Side-chain replacements in a nanobody modelled against an actinomycete isochorismatase

The starting design is a 125-residue nanobody that sits against a largely helical face of an isochorismatase from Actinomycetes, holding it with all three CDR loops and part of the framework. The target sequence may represent just one domain of that protein. Structures and binding changes alike come from computational prediction, not laboratory measurement.

Target sequence: MLDRTTILADTARILEVEPDELDPTVNLVDQGLDSVRLMALVEQWRSAGADIDFVSLASEPDLEQWCALLGGQ

Starting nanobody: QVQLVESGGGLVQAGGSLRLACIASGRTSGIEAMAWFRQAPGKEREFVAAINRRGDSTYYGESVKGRFTISRDNAKNTVYLQMNRLKPEDTAVYFCAAILMITGPDGKRKFGIFWGQGTQVTVSS

Modelled complex:
């Protein structure tokens, strides 16, 4: 289970921005996420034990949705 | 519609090499990345490698990093996977995937995936 802080930090790092530069109300594709970067995040989080796959995150590339899927409270 | 045809699988001894190819056809203009996944018997499908449309951004799964190389030939709409130093653990069906940028019914952009039929790679000891 990944917490919200970790999800935000990892997402910000892969997008090369600071965590407070992420807008949780704006779709991540519109904030610069591409599919190779998404693959990298998915594989990183799966290796940490998250039970998710690329399709799950790709179909709703949104921080609030990702926090819900990954169990971050 | 996008159609993906894999080739290059087969039987190889441990330590050997194979080169897989995936040819994309149909409505390929929306493809923003290509990837390889694999599935061994009794296991979940595992990410292997991805490459963006331009060919300048790649990512590899940890189990293949340093041994496999993904590349593409944009003139042929073809993505390759060069597999070196193969191990019996690499035995799997290898699937090509095309990742498209799509707009959902809510107007928000997301990624869609099209899958190939798969090609068998068997690595014997």
């Amino acid at each position: 289970m990944l917490d919200r802080t970790t999800i935000l930090a990892d997402t910000a790092r892969i997008l090369e921005v600071e965590p407070d530069e992420l807008d949780p109300t704006v779709n991540l594709v519109d904030q610069g996420l591409d599919s190779v970067r998404l693959m990298a995040l998915v594989e990183q989080w799966r290796s940490a034990g998250a039970d998710i796959d690329f399709v799950s995150l790709a179909s709703e590339p949104d921080l609030e949705q990702w926090c819900a899927l990954l169990g971050g409270q | 519609q996008v159609q993906l045809v894999e080739s290059g699988g087969g039987l190889v001894q441990a330590g050997g090499s194979l080169r897989l190819a995936c040819i994309a056809s149909g409505r390929t203009s929306g493809i923003e990345a290509m990837a390889w996944f694999r599935q061994a018997p009794g296991k979940e499908r595992e990410f292997v490698a991805a490459i963006n449309r331009r060919g300048d951004s790649t990512y590899y799964g940890e189990s293949v990093k340093g041994r496999f190389t993904i590349s593409r030939d944009n003139a042929k709409n073809t993505v390759y996977l060069q597999m070196n130093r193969l191990k019996p653990e690499d035995t799997a069906v290898y699937f090509c995937a095309a990742i498209l940028m799509i707009t959902g019914p809510d107007g928000k952009r997301k990624f869609g995936i099209f899958w190939g039929q798969g090609t068998q790679v068997t690595v014997s000891s």

Residues are numbered sequentially along each chain, without an antibody numbering scheme. The nanobody's CDR3 lays Phe111 among target Val29, Leu33, Asp34, Ser35, Leu38 and Ala58. Beside it, Arg109 forms a salt bridge with target Asp30, and Lys110 rests against target Ser59 and Pro61. Glu32 in CDR1 hydrogen-bonds to target Ser35, while the nanobody's Phe37, Phe47, Tyr59 and Ile99 surround target Met39. Each mutant is made from the best design so far and compared with it, and all replacements are in the nanobody.

The first mutant combines Thr58Ile in CDR2 with Arg109His and Phe111Gln in CDR3, and is predicted to bind more weakly. Gln111 hydrogen-bonds to target Ser35 but gives up the ring's contacts with target Val29, Leu33 and Leu38, along with a backbone hydrogen bond to Ala58. His109 loses the salt bridge, and position 58 stays peripheral. A polar amide probably suits this hydrophobic patch poorly, although its effect cannot be separated from the others. The starting design stands.

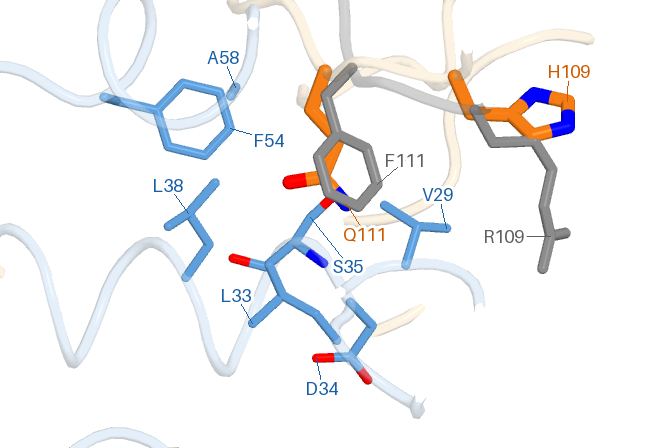
Phe111Gln and Arg109His near target Val29, Leu33, Leu38 and Ala58, with old side chains gray, new ones orange and target residues blue. Each close-up shows one of several predicted models, with close polar atoms joined by dashes; some don't hold up in repeat predictions, and the text doesn't count them.

With Ala33Val in CDR1 and Ile51Met and Ser57Asp in CDR2, the nanobody comes out behind in the prediction. Val33 now presses against target Ser35 and Asp57 against target Val36, while Met51 makes no lasting contact. The nanobody's Glu32 loses its hydrogen bond to the backbone of target Ser35, possibly because the branched valine crowds it. New contacts elsewhere evidently do not compensate.

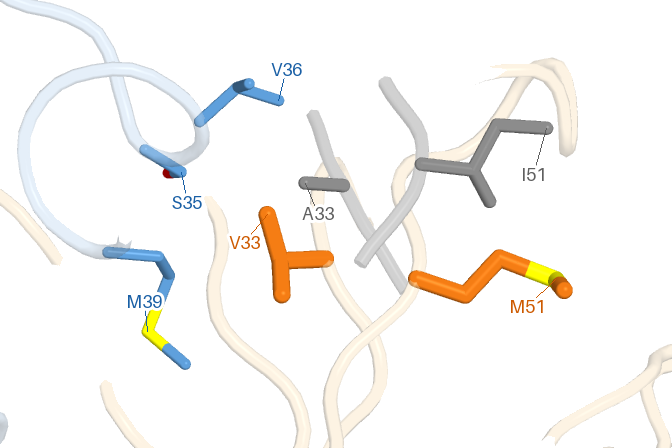
Ala33Val and Ile51Met with target Ser35, Val36 and Met39.

Tyr59Phe and Phe111Trp together leave predicted binding about the same. Phe59 keeps the contacts with target Met39, Ala40 and Glu43, suggesting that the hydroxyl is dispensable. Trp111 preserves those of the phenylalanine and also reaches target Pro61. Both sites seem to tolerate another aromatic ring, but neither replacement is kept.

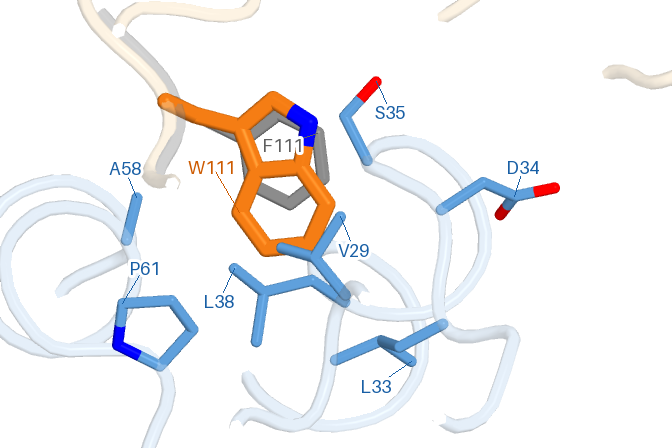
Phe111Trp among target Val29, Leu33, Leu38, Ala58 and Pro61.

A mutant carrying Glu32Lys, Ser57Leu and Lys110Leu is predicted to bind much more weakly. It cannot be placed reliably on the target, so only the old contacts offer clues. Lysine cannot accept the hydrogen bonds that target Ser35 can offer a carboxylate, and the leucines put branched, nonpolar groups near target Val36 and Pro61. Any of the three could be responsible.

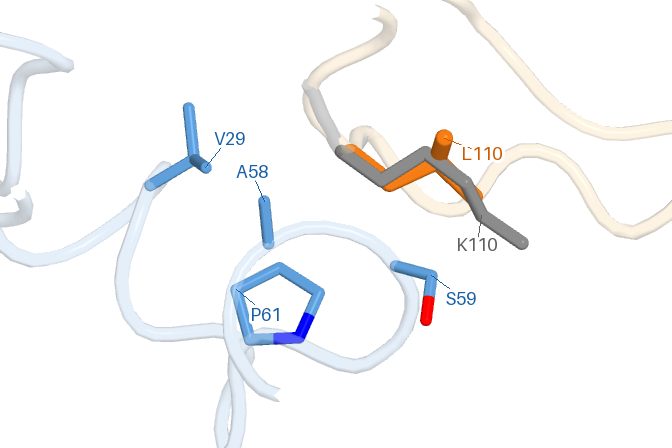
Lys110Leu beside target Val29, Ala58, Ser59 and Pro61.

Pairing Lys110Leu with Phe111His puts the design far behind in the prediction, again with an uncertain position on the target. Histidine is smaller and more polar than phenylalanine and may fill the hollow between target Val29 and Leu38 poorly. Leu110 is shared with the preceding mutant, however, so it is equally suspect.

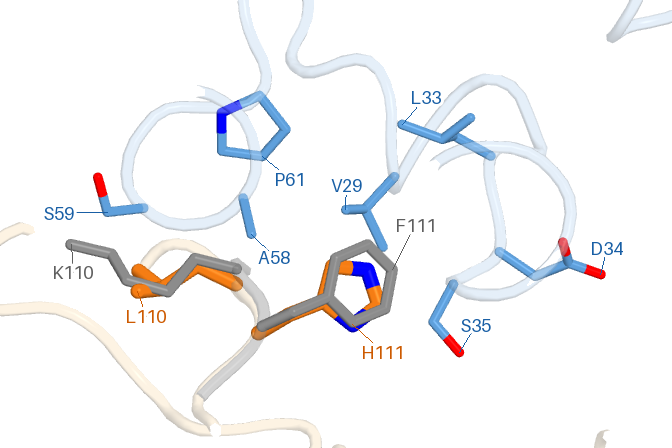
Phe111His and Lys110Leu, laid onto the earlier design's pose, near target Val29, Leu33, Ser59 and Pro61.

Next come Ala35Pro in CDR1, Ser57Asn and Lys110Pro, and the nanobody is predicted to bind far more weakly. No dependable binding mode emerges. The original Ala35 and Ser57 only graze target Met39 and Val36, respectively. Proline restricts the backbone and removes its amide hydrogen, so it may distort either the strand at position 35 or the loop that presents the nanobody's Phe111.

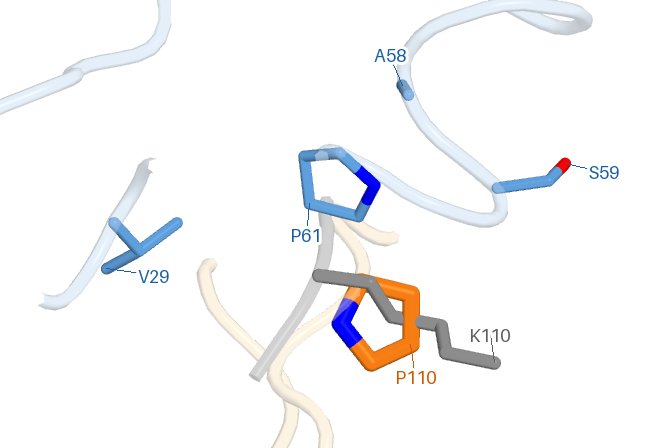
Lys110Pro with target Val29, Ala58, Ser59 and Pro61.

The combination of Glu32Ser, Tyr59Met and Ile99Ser also comes out behind in the prediction. Its placement is unresolved, but the replacements remove a carboxylate from target Ser35, a ring from target Met39, Ala40 and Glu43, and a branched hydrocarbon from between target Met39 and Phe54. Disturbing several supports at once is a plausible explanation.

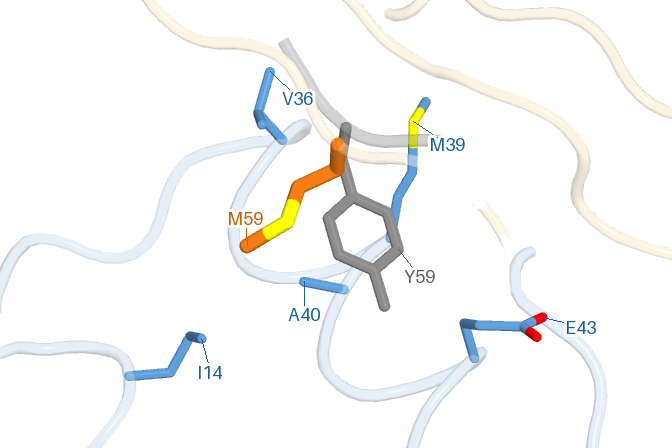
Tyr59Met near target Val36, Met39, Ala40 and Glu43.

Glu32Asp, Ala33Ser and Arg109Gly give essentially unchanged predicted binding. The shorter Asp32 keeps both hydrogen bonds to target Ser35, and Ser33 adds another. Gly109 retains a backbone hydrogen bond to target Asn27 but loses the contact with target Val29 and the salt bridge to Asp30. Gains and losses may cancel, or each may be small. The starting design remains the best design so far.

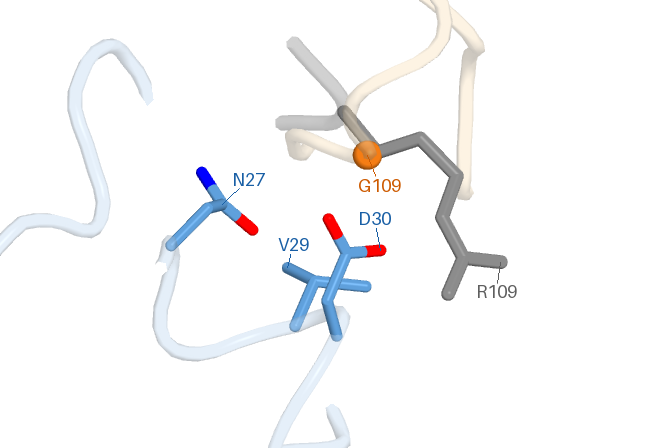
Arg109Gly beside target Asn27, Val29 and Asp30.

With Ile99Asn and Lys108Asn, both in CDR3, the design is predicted to bind more weakly. Position 108 merely brushes target Asn27 before and after. Asn99 gains a hydrogen bond to target Ser35 and still meets target Phe54, but target Met39 loses contact with both this position and the nanobody's Phe37. As with Gln111, a new hydrogen bond appears to be poor compensation for hydrophobic contact.

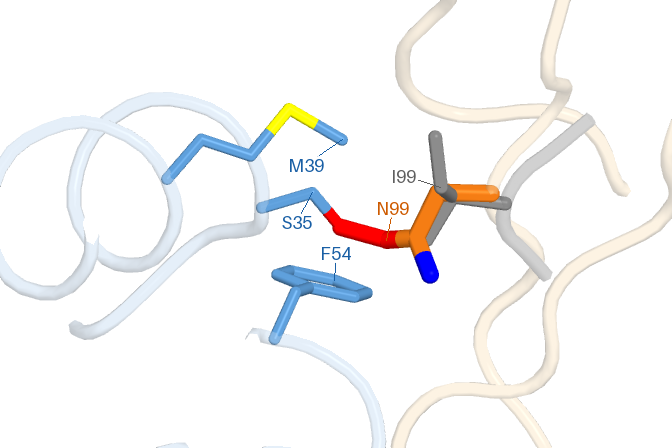
Ile99Asn with target Ser35, Met39 and Phe54.

The mutant with Ser57Leu and Ile113Arg falls far behind in the prediction, and its orientation is unclear. Ile113 in CDR3 had lain against target Phe54, where a long, charged side chain may be hard to accommodate. Leu57 also appeared in an earlier mutant that lost much ground, so arginine cannot be singled out.

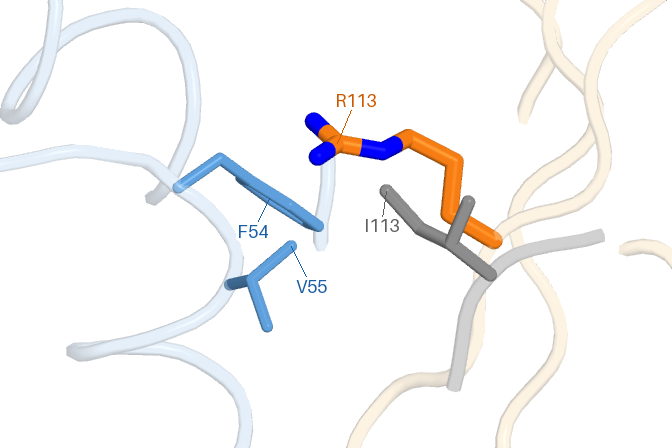
Ile113Arg next to target Phe54 and Val55.

Ala33Ser, Ile51Arg and Lys110Ser yield a mutant that is predicted to bind more tightly. Ser33 again hydrogen-bonds to target Ser35, Ser110 maintains the contacts with target Ser59 and Pro61, and Arg51 stays at the fringe near target Val36. The nanobody's Phe111 now reaches target Phe54, although its Phe37 leaves target Met39 and its Glu32 lies close to the like-charged target Asp34. The added hydrogen bond may help, but Ser33 was also present in a mutant with no net gain. All three replacements are carried forward.

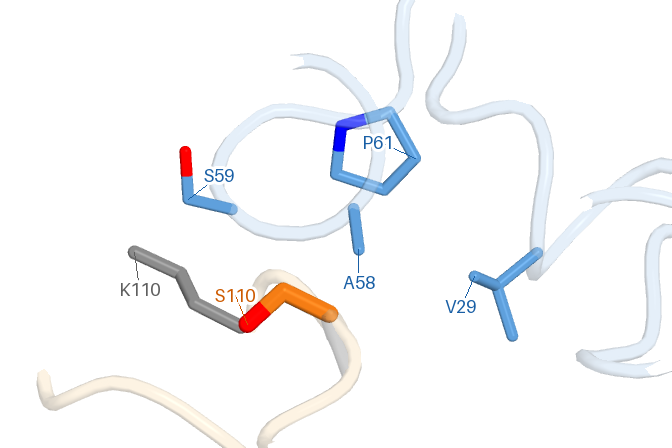
Lys110Ser with target Val29, Ala58, Ser59 and Pro61.

On this background, Ser33Tyr with Asn52Glu in CDR2 is predicted to bind much more weakly. The model finds no convincing arrangement for the pair. Tyrosine is probably too bulky for the space where serine bonded to target Ser35, and glutamate brings a negative charge to a position bordering target Asp34. Crowding and repulsion are both plausible.

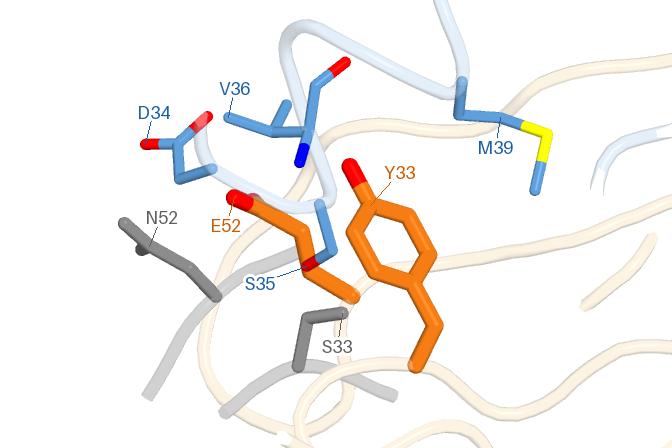
Ser33Tyr and Asn52Glu near target Asp34, Ser35, Val36 and Met39.

Two conservative replacements in CDR3, Met101Leu and Arg109Lys, put the nanobody ahead in the prediction. Lys109 does what arginine did, touching target Val29, pairing with Asp30 and bonding through its backbone to Asn27. Leu101 meets target Val29 more lightly than methionine did, and a little contact with target Ala58 and Pro61 is lost nearby. The contacts do not explain the gain, but this becomes the best design so far.

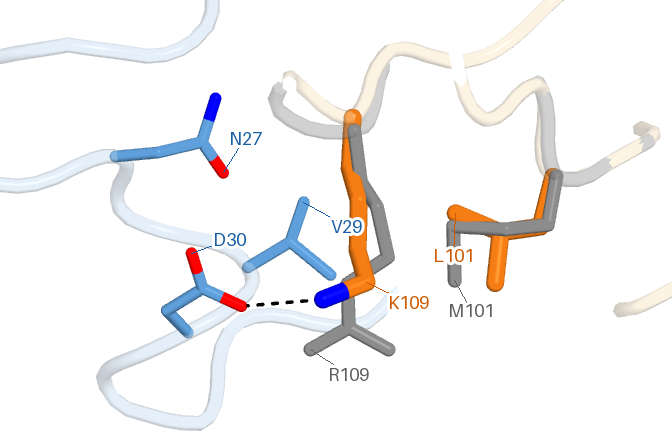
Arg109Lys and Met101Leu beside target Asn27, Val29 and Asp30.

Adding Glu32Asp, Arg53Trp in CDR2 and Lys108Tyr gives a design that is predicted to bind more tightly. Where lysine had no stable partner, Tyr108 lies against target Asn27, Glu60 and Pro61 and hydrogen-bonds to Asp62. Asp32 keeps the bonds to target Ser35 without glutamate's close approach to target Asp34. Position 53 stays clear of the target, and the nanobody's Phe37 regains target Met39. A wider interface and reduced repulsion could both contribute, and all three replacements are retained.

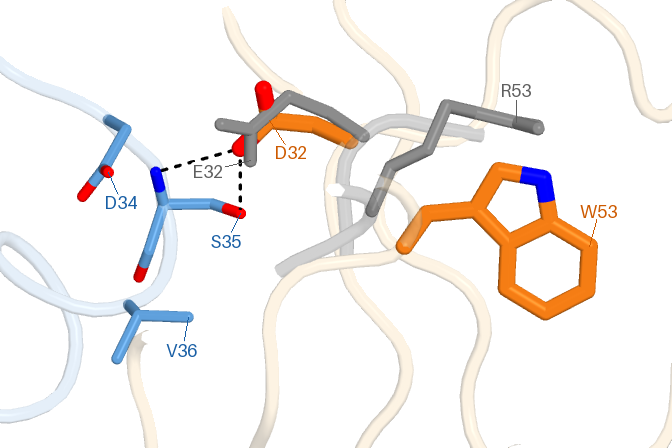
Glu32Asp and Arg53Trp with target Asp34, Ser35 and Val36.

Asp32Ala, Asn52His and Lys109Leu come out far behind in the prediction. Ala32 forfeits both hydrogen bonds to target Ser35, and Leu109 loses the salt bridge to target Asp30 while keeping its other contacts. His52 gains a hydrogen bond to target Asp34 and touches Val36. Because the Gly109 mutant lost the same salt bridge without net cost, the missing carboxylate at position 32 is the likelier cause.

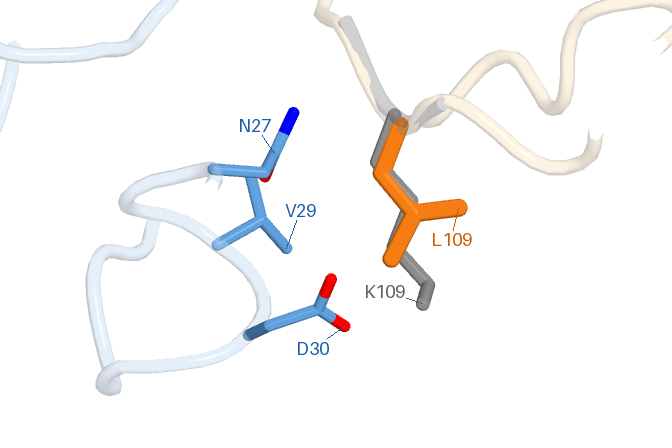
Lys109Leu near target Asn27, Val29 and Asp30.

The mutant bearing Ser33Ile, Ser57Phe and Tyr108Ile is predicted to bind far more weakly. The nanobody shifts on the target, with Ile33 now against target Ser35, Met39 and Phe54, and Phe57 against target Met39 and Glu43. Ile108 abandons the tyrosine's contacts and only skims target Asp30. Asp32 of the nanobody loses its bond to the backbone of target Ser35, and both framework phenylalanines leave target Met39. The added bulk seems to displace the interface instead of filling it.

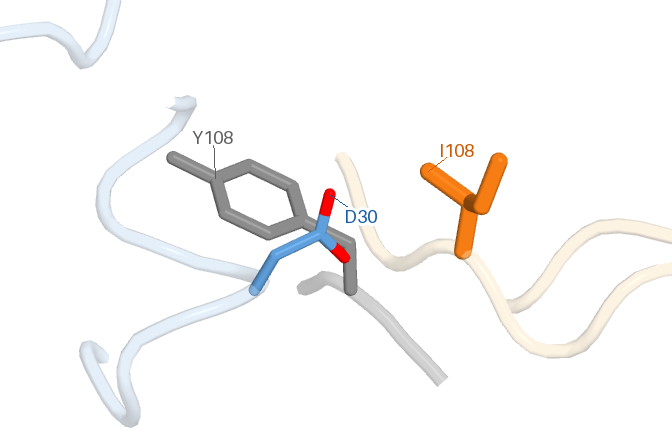
Tyr108Ile near target Asp30, with the old binder laid onto the new pose.

Asn52Lys with Tyr108Arg draws level with the best design so far in the prediction. Lys52 forms a salt bridge with target Asp34 and touches Val36. Arg108 pairs with target Asp62 but gives up the ring's contacts with target Asn27, Glu60 and Pro61. The new ion pairs may simply offset the lost surface contact, and neither replacement is adopted.

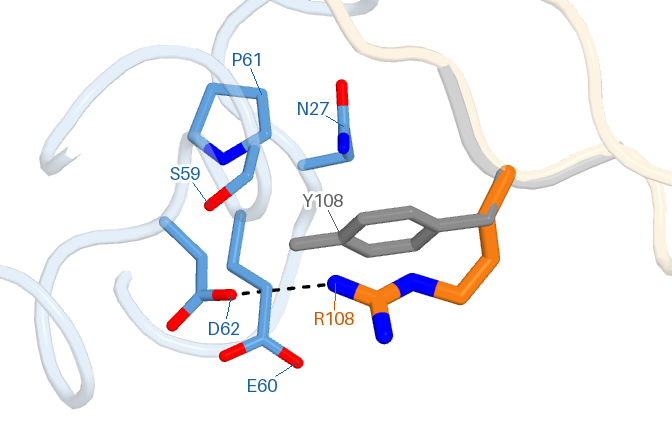
Tyr108Arg with target Asn27, Ser59, Glu60, Pro61 and Asp62.

The best design overall therefore carries Glu32Asp, Ala33Ser, Ile51Arg, Arg53Trp, Met101Leu, Lys108Tyr, Arg109Lys and Lys110Ser. It is predicted to bind much more tightly than the starting nanobody, and its interface is modelled with confidence.

Final nanobody: QVQLVESGGGLVQAGGSLRLACIASGRTSGIDSMAWFRQAPGKEREFVAARNWRGDSTYYGESVKGRFTISRDNAKNTVYLQMNRLKPEDTAVYFCAAILLITGPDGYKSFGIFWGQGTQVTVSS

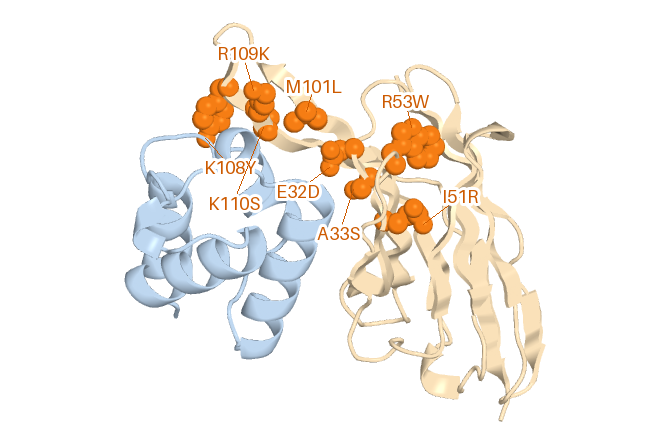
The final complex, with the target pale blue, the nanobody pale orange and side chains that differ from the start as orange spheres.

Since replacements were always made in groups, the preferences of this target are inferences. The predictions favor an aromatic ring, phenylalanine or tryptophan, at nanobody position 111, against the hydrophobic patch around target Val29 and Leu38. They favor nonpolar side chains at 99 and 113 near target Phe54, and aromatic ones at 37, 47 and 59 along the helix bearing target Met39 and Glu43. Target Ser35 is best served by a carboxylate at nanobody position 32, with the small serine at 33 adding a hydrogen bond.

Along CDR3, the predictions favor tyrosine at 108 reaching target Pro61 and Asp62, lysine at 109 facing target Asp30, and serine at 110, although extra salt bridges bring no clear advantage. They argue against polar substitutes for the hydrophobic residues at nanobody positions 99, 111 and 113, loss of the acid at 32, bulk at 33 or 57, leucine or proline at 110, and a negative charge at 52 beside target Asp34.